User: The target is a STAS domain-containing protein from Ferrovum.
Target sequence: MMRQEGNRILLDGPIVMDTVPTLLNQVALARLGPEVEVDFSAATDLDSAALALMLQWQRESLQTHQKLRFTGVPANLNVLISLYGLSVFLNPSPDLNV
Starting nanobody, numbered sequentially along the chain: QVQLVESGGGLVQAGGSLRLSCAASGNISGDYIMGWYRQTPGSQRELVATILTIGGRYAGNTNYVDSVKGRFTISGDNAKNTVYLQMSSLKPEDTAVYYCNLLDLDLILSKDPDYWGQGTQVTVSS

Predicted structure:
Amino acid sequence: MMRQEGNRILLDGPIVMDTVPTLLNQVALARLGPEVEVDFSAATDLDSAALALMLQWQRESLQTHQKLRFTGVPANLNVLISLYGLSVFLNPSPDLNV
Amino acid sequence: QVQLVESGGGLVQAGGSLRLSCAASGNISGDYIMGWYRQTPGSQRELVATILTIGGRYAGNTNYVDSVKGRFTISGDNAKNTVYLQMSSLKPEDTAVYYCNLLDLDLILSKDPDYWGQGTQVTVSS
């Protein structure tokens, strides 16, 4: 599930193959402001589809000239990001409150 | 399908240099990550260096493992979908099989989102 609070997108529940296409369709990134936060802190399940969601939105933000911040990113997702060498492109913030 | 063709490995003395090449062909998107990983017997593959391509151009986002920073340089020729790894100041601990990898960002949701080369041996003698 997704909640929008101004320029902040709160991801809630599973971020997986079954849910990511719906999340991508629910969000019109260009309608948000020049700086957007995508907050993973309430996400419950994450797999490689979460990485695909991050990549799709970051690729879109380059076309719209928006700055995306990925916050609350859990350790298992950060490991995957590091495995593919995507840290510089995605620049995730770790979930320090877990 | 994507094919990766590696070249440039071999035997070199410590302190020497090698240049690895990896050419990608086939049905690849304009958004991908190419790079080099290395593996010694009994260990997992280690990321060495990657370079990001967006829109069929190199975006300039490179990443290196700390042990090679300042010694290795990854670069690309986006017209040929080819990346190079210039390895300088080589040490015996750089001895490994080096594998080229391509991660197609349009395929990230697939079972196998990336492609691997066959590997090329780099041996650095003391």

Reply: All structures and binding changes here are a computational model's predictions, not experimental observations.

User: What does Leu105Trp do in the binder's CDR3?

Reply: It is predicted to be neutral, so the starting design remains the current lead. The binder cannot be placed reliably on the target with either leucine or the larger indole ring.

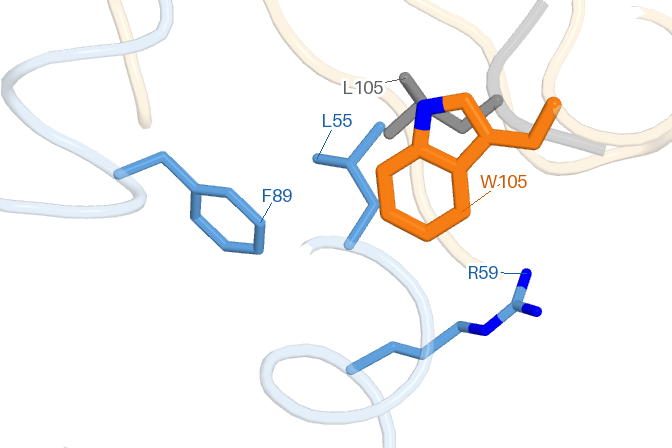
Leu105Trp near target Leu55, Arg59 and Phe89, with the old side chain gray, the new one orange and target residues blue. Throughout, dashed lines are the polar contacts of just the one model drawn; only those that persist from model to model count as bonds in the text.

User: And Leu52Lys in CDR2?

Reply: This variant scores below the current lead. A hydrophobic side chain becomes positively charged, but both binding modes are uncertain, so no contact accounts for the drop.

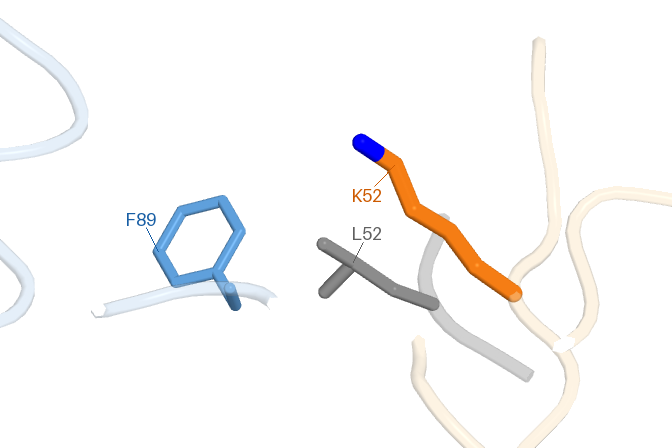
Leu52Lys beside target Phe89.

User: How about Asp114Leu in CDR3?

Reply: It is computed to be unfavorable. Leucine removes a carboxylate able to accept hydrogen bonds, though no partner can be identified while the docking is unresolved.

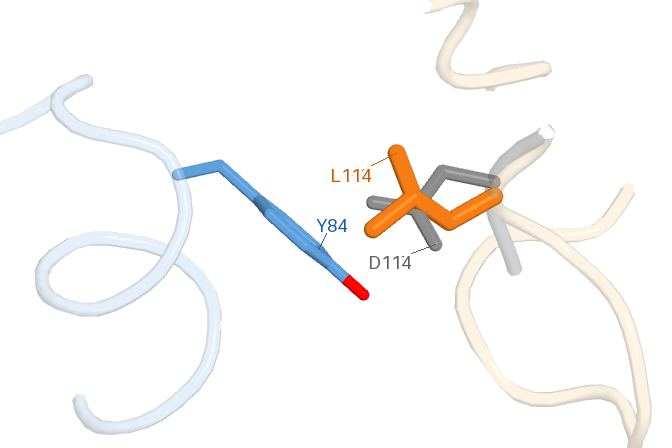
Asp114Leu near target Tyr84, with the old binder laid onto the new pose.

User: What happens with Thr50Ile in CDR2?

Reply: The edit is expected to reduce affinity. Isoleucine keeps threonine's branching and loses its hydroxyl, but the structures are too uncertain to show whether that matters.

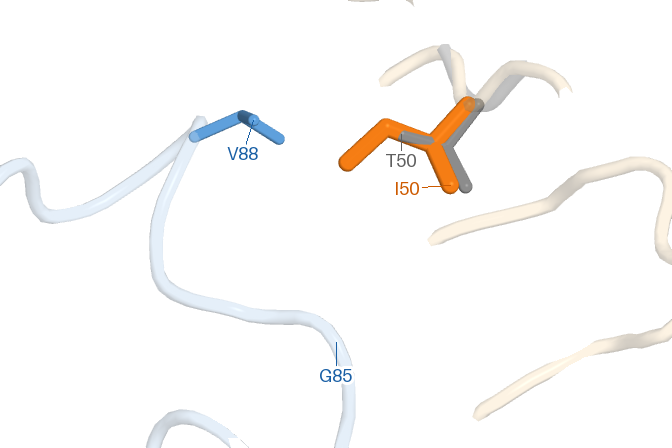
Thr50Ile near target Gly85 and Val88, with the old binder superposed on the new pose.

User: What about Leu103Ser with Leu109Asn, both in CDR3?

Reply: The pair ranks worse than the current lead. Two leucines become polar, which may remove useful hydrophobic surface, although neither edit can be singled out.

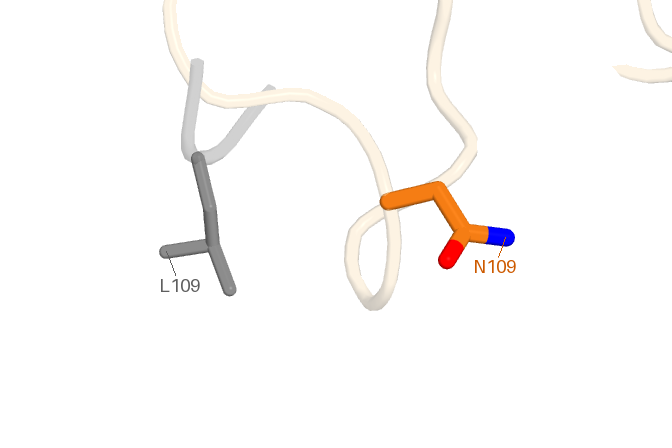
Leu109Asn, with the old binder laid onto the new pose and no target residue close enough to draw.

User: And Leu103Pro?

Reply: It is predicted to be harmful. Proline restricts the backbone and removes its amide hydrogen, so it might distort CDR3. There is no dependable interface to check this against.

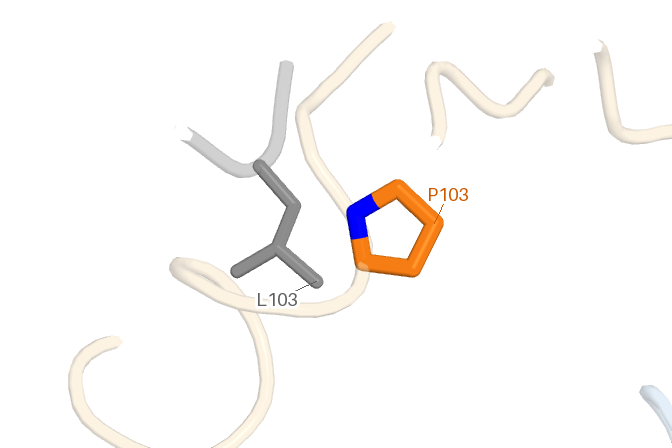
Leu103Pro, with the old binder overlaid on the new pose and no target residue near enough to show.

User: How does Leu105Ile with Asp106Asn fare in CDR3?

Reply: It scores below the current lead. One edit moves a side-chain branch and the other removes a negative charge. With the binder's placement still doubtful, either could be responsible.

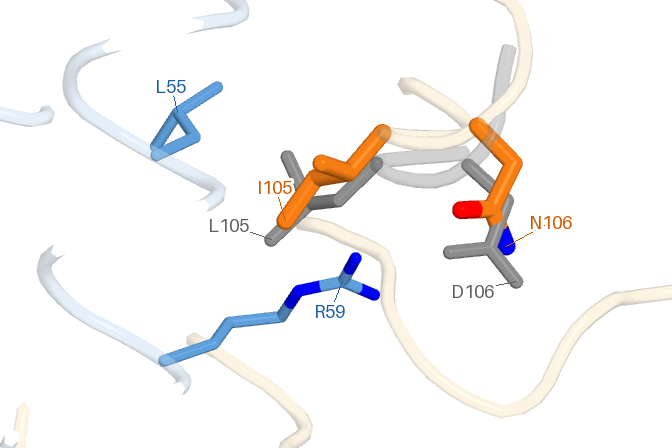
Leu105Ile and Asp106Asn near target Leu55 and Arg59.

User: What does Ile54Arg do in CDR2?

Reply: Reduced affinity is expected. A long, positive side chain replaces a compact hydrophobic one, and no trustworthy contacts explain the result.

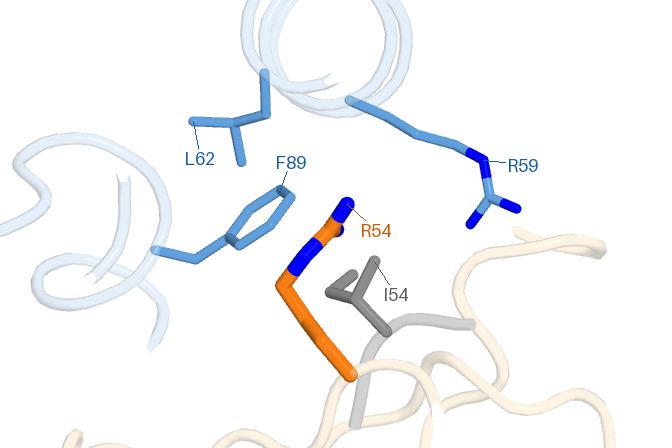
Ile54Arg near target Arg59, Leu62 and Phe89.

User: And Ile54Gly with Asp106Leu?

Reply: Together they are computed to be unfavorable. CDR2 loses a side chain and CDR3 loses a charge, again without a settled binding mode. The starting design is still the current lead.

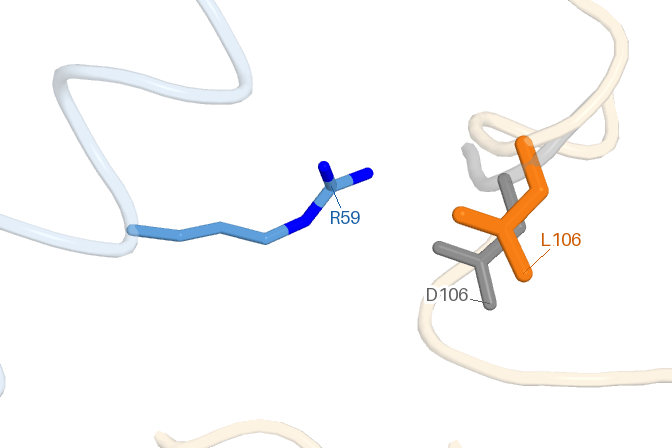
Asp106Leu beside target Arg59.

User: What about Leu105Phe?

Reply: It is predicted to be very helpful, and this variant becomes the current lead. Where the leucine design had no reliable placement, the binder now adopts a defined one. Its Phe105 rests against target Leu55, Arg59, Leu86 and Phe89, and its backbone hydrogen-bonds to Arg59.

A flat, nonpolar ring suits this mostly hydrophobic patch of helical residues. Since tryptophan brought no gain, I infer that the ring's size and shape matter, beyond being aromatic.

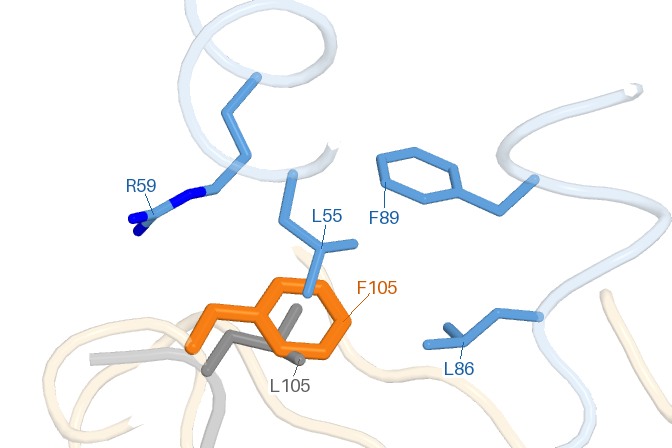
Leu105Phe among target Leu55, Arg59, Leu86 and Phe89.

User: With Phe105 in place, what do Gly55Glu in CDR2 and Lys111Gly in CDR3 do?

Reply: The pair is expected to enhance affinity, and both edits join the current lead. The binder's Gly55 had no consistent target contact, whereas Glu55 hydrogen-bonds to target Gln63, whose amide is a natural donor for a carboxylate. Binder position 111 makes no lasting contact with either side chain.

Elsewhere, binder Ile54 now leans on target Arg59, and binder Ile108 leaves target Leu55 while gaining Ser48 and Leu51. The hydrogen bond is a plausible contributor, but glycine could also let CDR3 settle differently, so the credit cannot be divided.

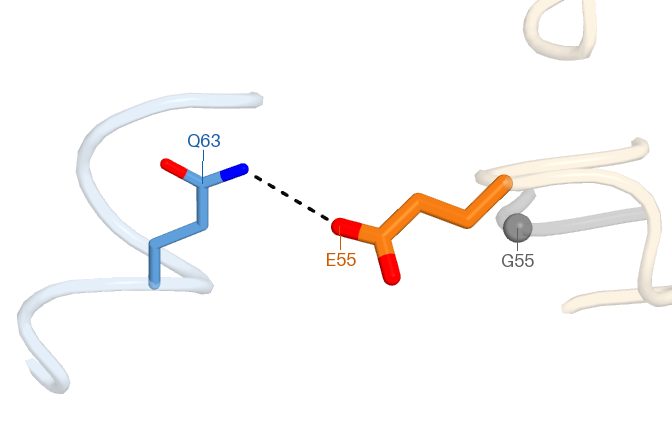
Gly55Glu beside target Gln63.

User: How does Phe105Asp compare?

Reply: It ranks worse than the current lead. Phe105 lay against target Leu55, Arg59 and Leu86. Aspartate still touches Leu55 and forms a salt bridge with Arg59, but loses Leu86.

Meanwhile, the binder's Asp106 loses its own salt bridge to Arg59, and its Ile54 loses contact with that arginine. Binder Thr50 and Asn63 gain contacts with target Gly85, and the backbone of binder Thr53 hydrogen-bonds to Arg59. It appears that these gains and a relocated salt bridge cannot replace the ring's hydrophobic packing.

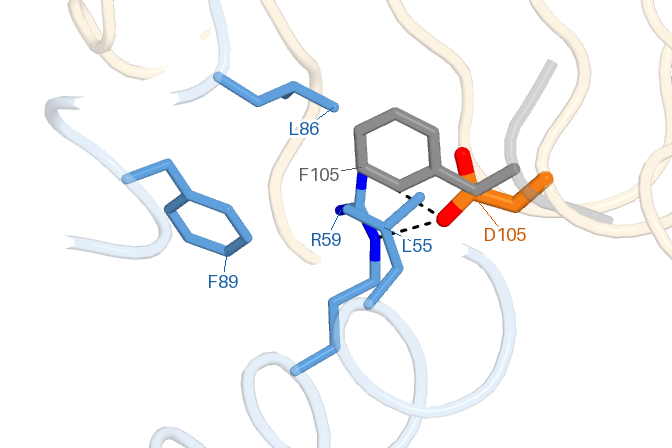
Phe105Asp among target Leu55, Arg59, Leu86 and Phe89.

User: What about Asp31Leu in CDR1 together with Leu103Tyr?

Reply: This variant scores far below the current lead. Binder Asp31 formed a salt bridge with target Arg59, while leucine only nestles against Arg59 and Leu55. Binder Tyr103 contacts target Tyr84, as Leu103 did.

The whole pose shifts. Binder Ile33 moves from target Leu86 to Tyr84, binder Leu52 gains Leu86, and Phe105 trades target Arg59 for Leu51. The framework's Tyr37 also loses its hydrogen bond to the backbone of target Leu83. The missing charge, the added bulk or both could be responsible.

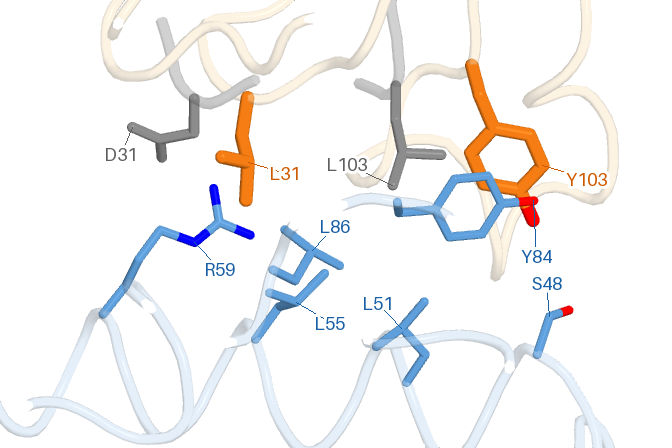
Asp31Leu and Leu103Tyr with target Ser48, Leu51, Leu55, Arg59, Tyr84 and Leu86.

User: And Leu103Phe with Phe105Asp?

Reply: The combination is computed to be strongly unfavorable. Binder Phe103 keeps leucine's contact with target Tyr84 and also reaches target Leu55. Asp105 again forms a salt bridge with target Arg59 and gives up Leu86.

Phe105Asp alone carried a smaller predicted penalty, which suggests that the ring at 103 adds a cost, at least in this background. Its extra contact does not explain why.

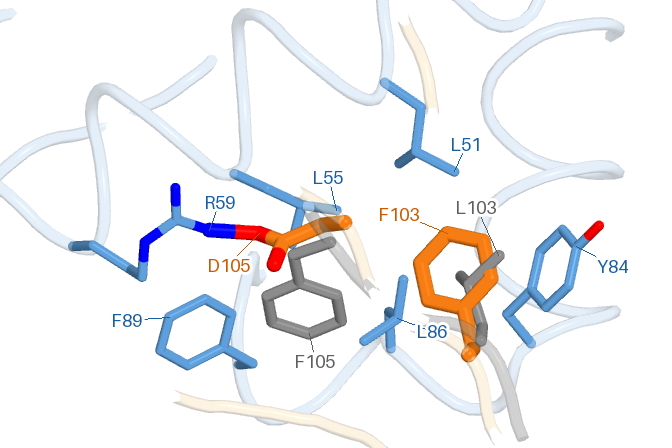
Leu103Phe and Phe105Asp with target Leu51, Leu55, Arg59, Tyr84, Leu86 and Phe89.

User: What does Asp106Ile do?

Reply: It is predicted to be harmful. Binder Asp106 made a salt bridge with target Arg59, which isoleucine only grazes. Binder Ile108 also loses target Leu51. The likely cost is the lost charge pairing, consistent with the lower ranking of both earlier variants that neutralized this position.

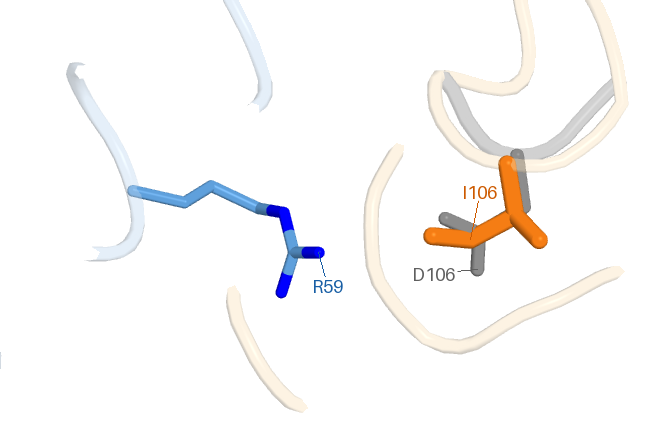
Asp106Ile beside target Arg59.

User: How about Leu52Phe with Leu103Phe?

Reply: The variant ranks far worse than the current lead. Binder Leu52 sat against target Phe89, and binder Leu103 against target Tyr84. With two phenylalanines, the binder can no longer be docked with confidence. The rings may crowd the interface, though neither edit is isolated here.

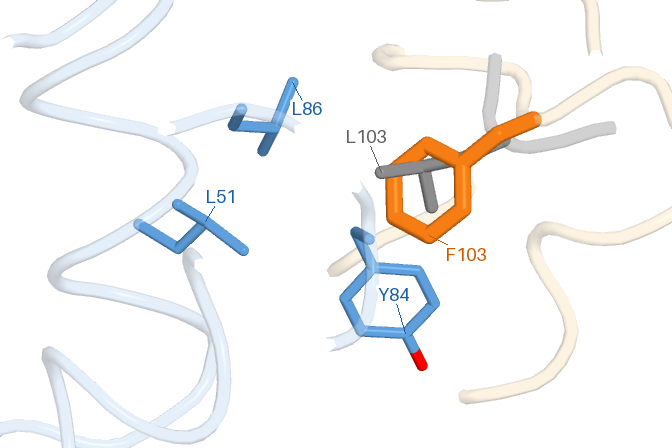
Leu103Phe near target Leu51, Tyr84 and Leu86.

User: And Ile108Val in CDR3?

Reply: It is predicted to be harmless, with no clear gain, so the current lead keeps isoleucine. Ile108 touched target Ser48, Leu51 and Ala52, while the shorter valine retains only Ala52. Binder Phe105 regains target Phe89, which may offset the loss, or the lost contacts may simply contribute little.

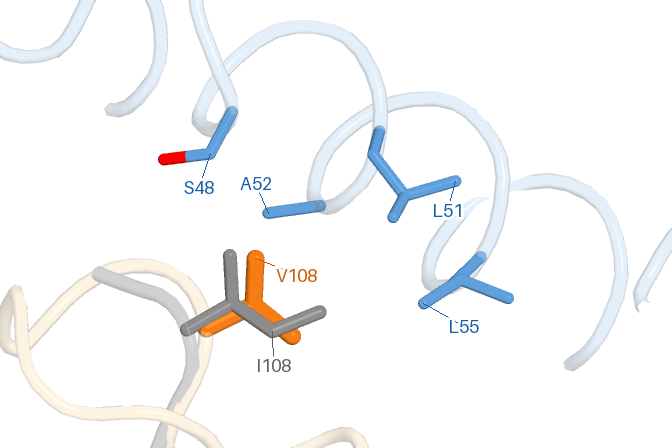
Ile108Val near target Ser48, Leu51, Ala52 and Leu55.

User: Which design is best overall?

Reply: The one carrying Leu105Phe, Gly55Glu and Lys111Gly. It scores far above the starting design, although its predicted interface is only moderately confident.
Final sequence: QVQLVESGGGLVQAGGSLRLSCAASGNISGDYIMGWYRQTPGSQRELVATILTIEGRYAGNTNYVDSVKGRFTISGDNAKNTVYLQMSSLKPEDTAVYYCNLLDFDLILSGDPDYWGQGTQVTVSS

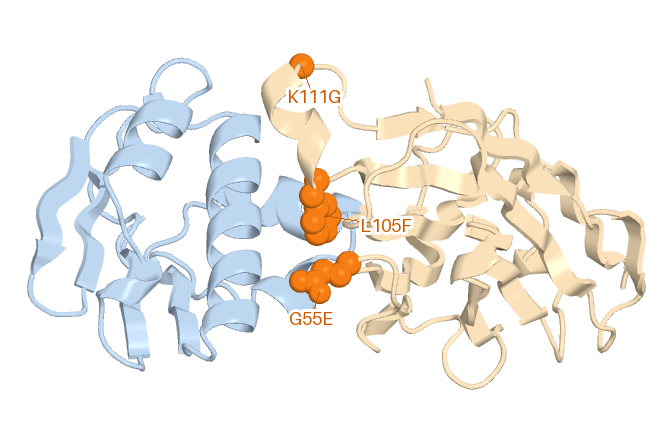
The whole final complex, with the target pale blue, the binder pale orange and side chains that differ from the start as orange spheres.

User: What does this target want from a binder?

Reply: The predictions favor hydrophobic packing on its helices, supported by acidic side chains. The clearest preference is phenylalanine at binder position 105, against target Leu55, Arg59 and Leu86.

Aliphatic binder residues surround it. Leu103 meets target Tyr84, Leu52 meets Phe89, Ile33 meets Leu86 and Ile54 meets Arg59. Binder Leu109 covers target Met17, Val20, Ala49 and Ala52, while neighboring position 108 tolerates isoleucine or valine.

On the polar side, binder Asp31 and Asp106 form salt bridges with target Arg59. Binder Glu55, favored together with Gly111, hydrogen-bonds to target Gln63. Binder Asp114 does the same with target Tyr84, and binder Tyr37 with the backbone of target Leu83.

The predictions argue against aspartate at binder position 105, positive charges at 52 or 54, isoleucine at 50, and removing the acids at 106 or 114. They also caution against losing Asp31 or putting a ring at 103, though that evidence comes from paired edits. Every variant that replaced Leu103 ranked worse, even one in which the new side chain touched more of the target.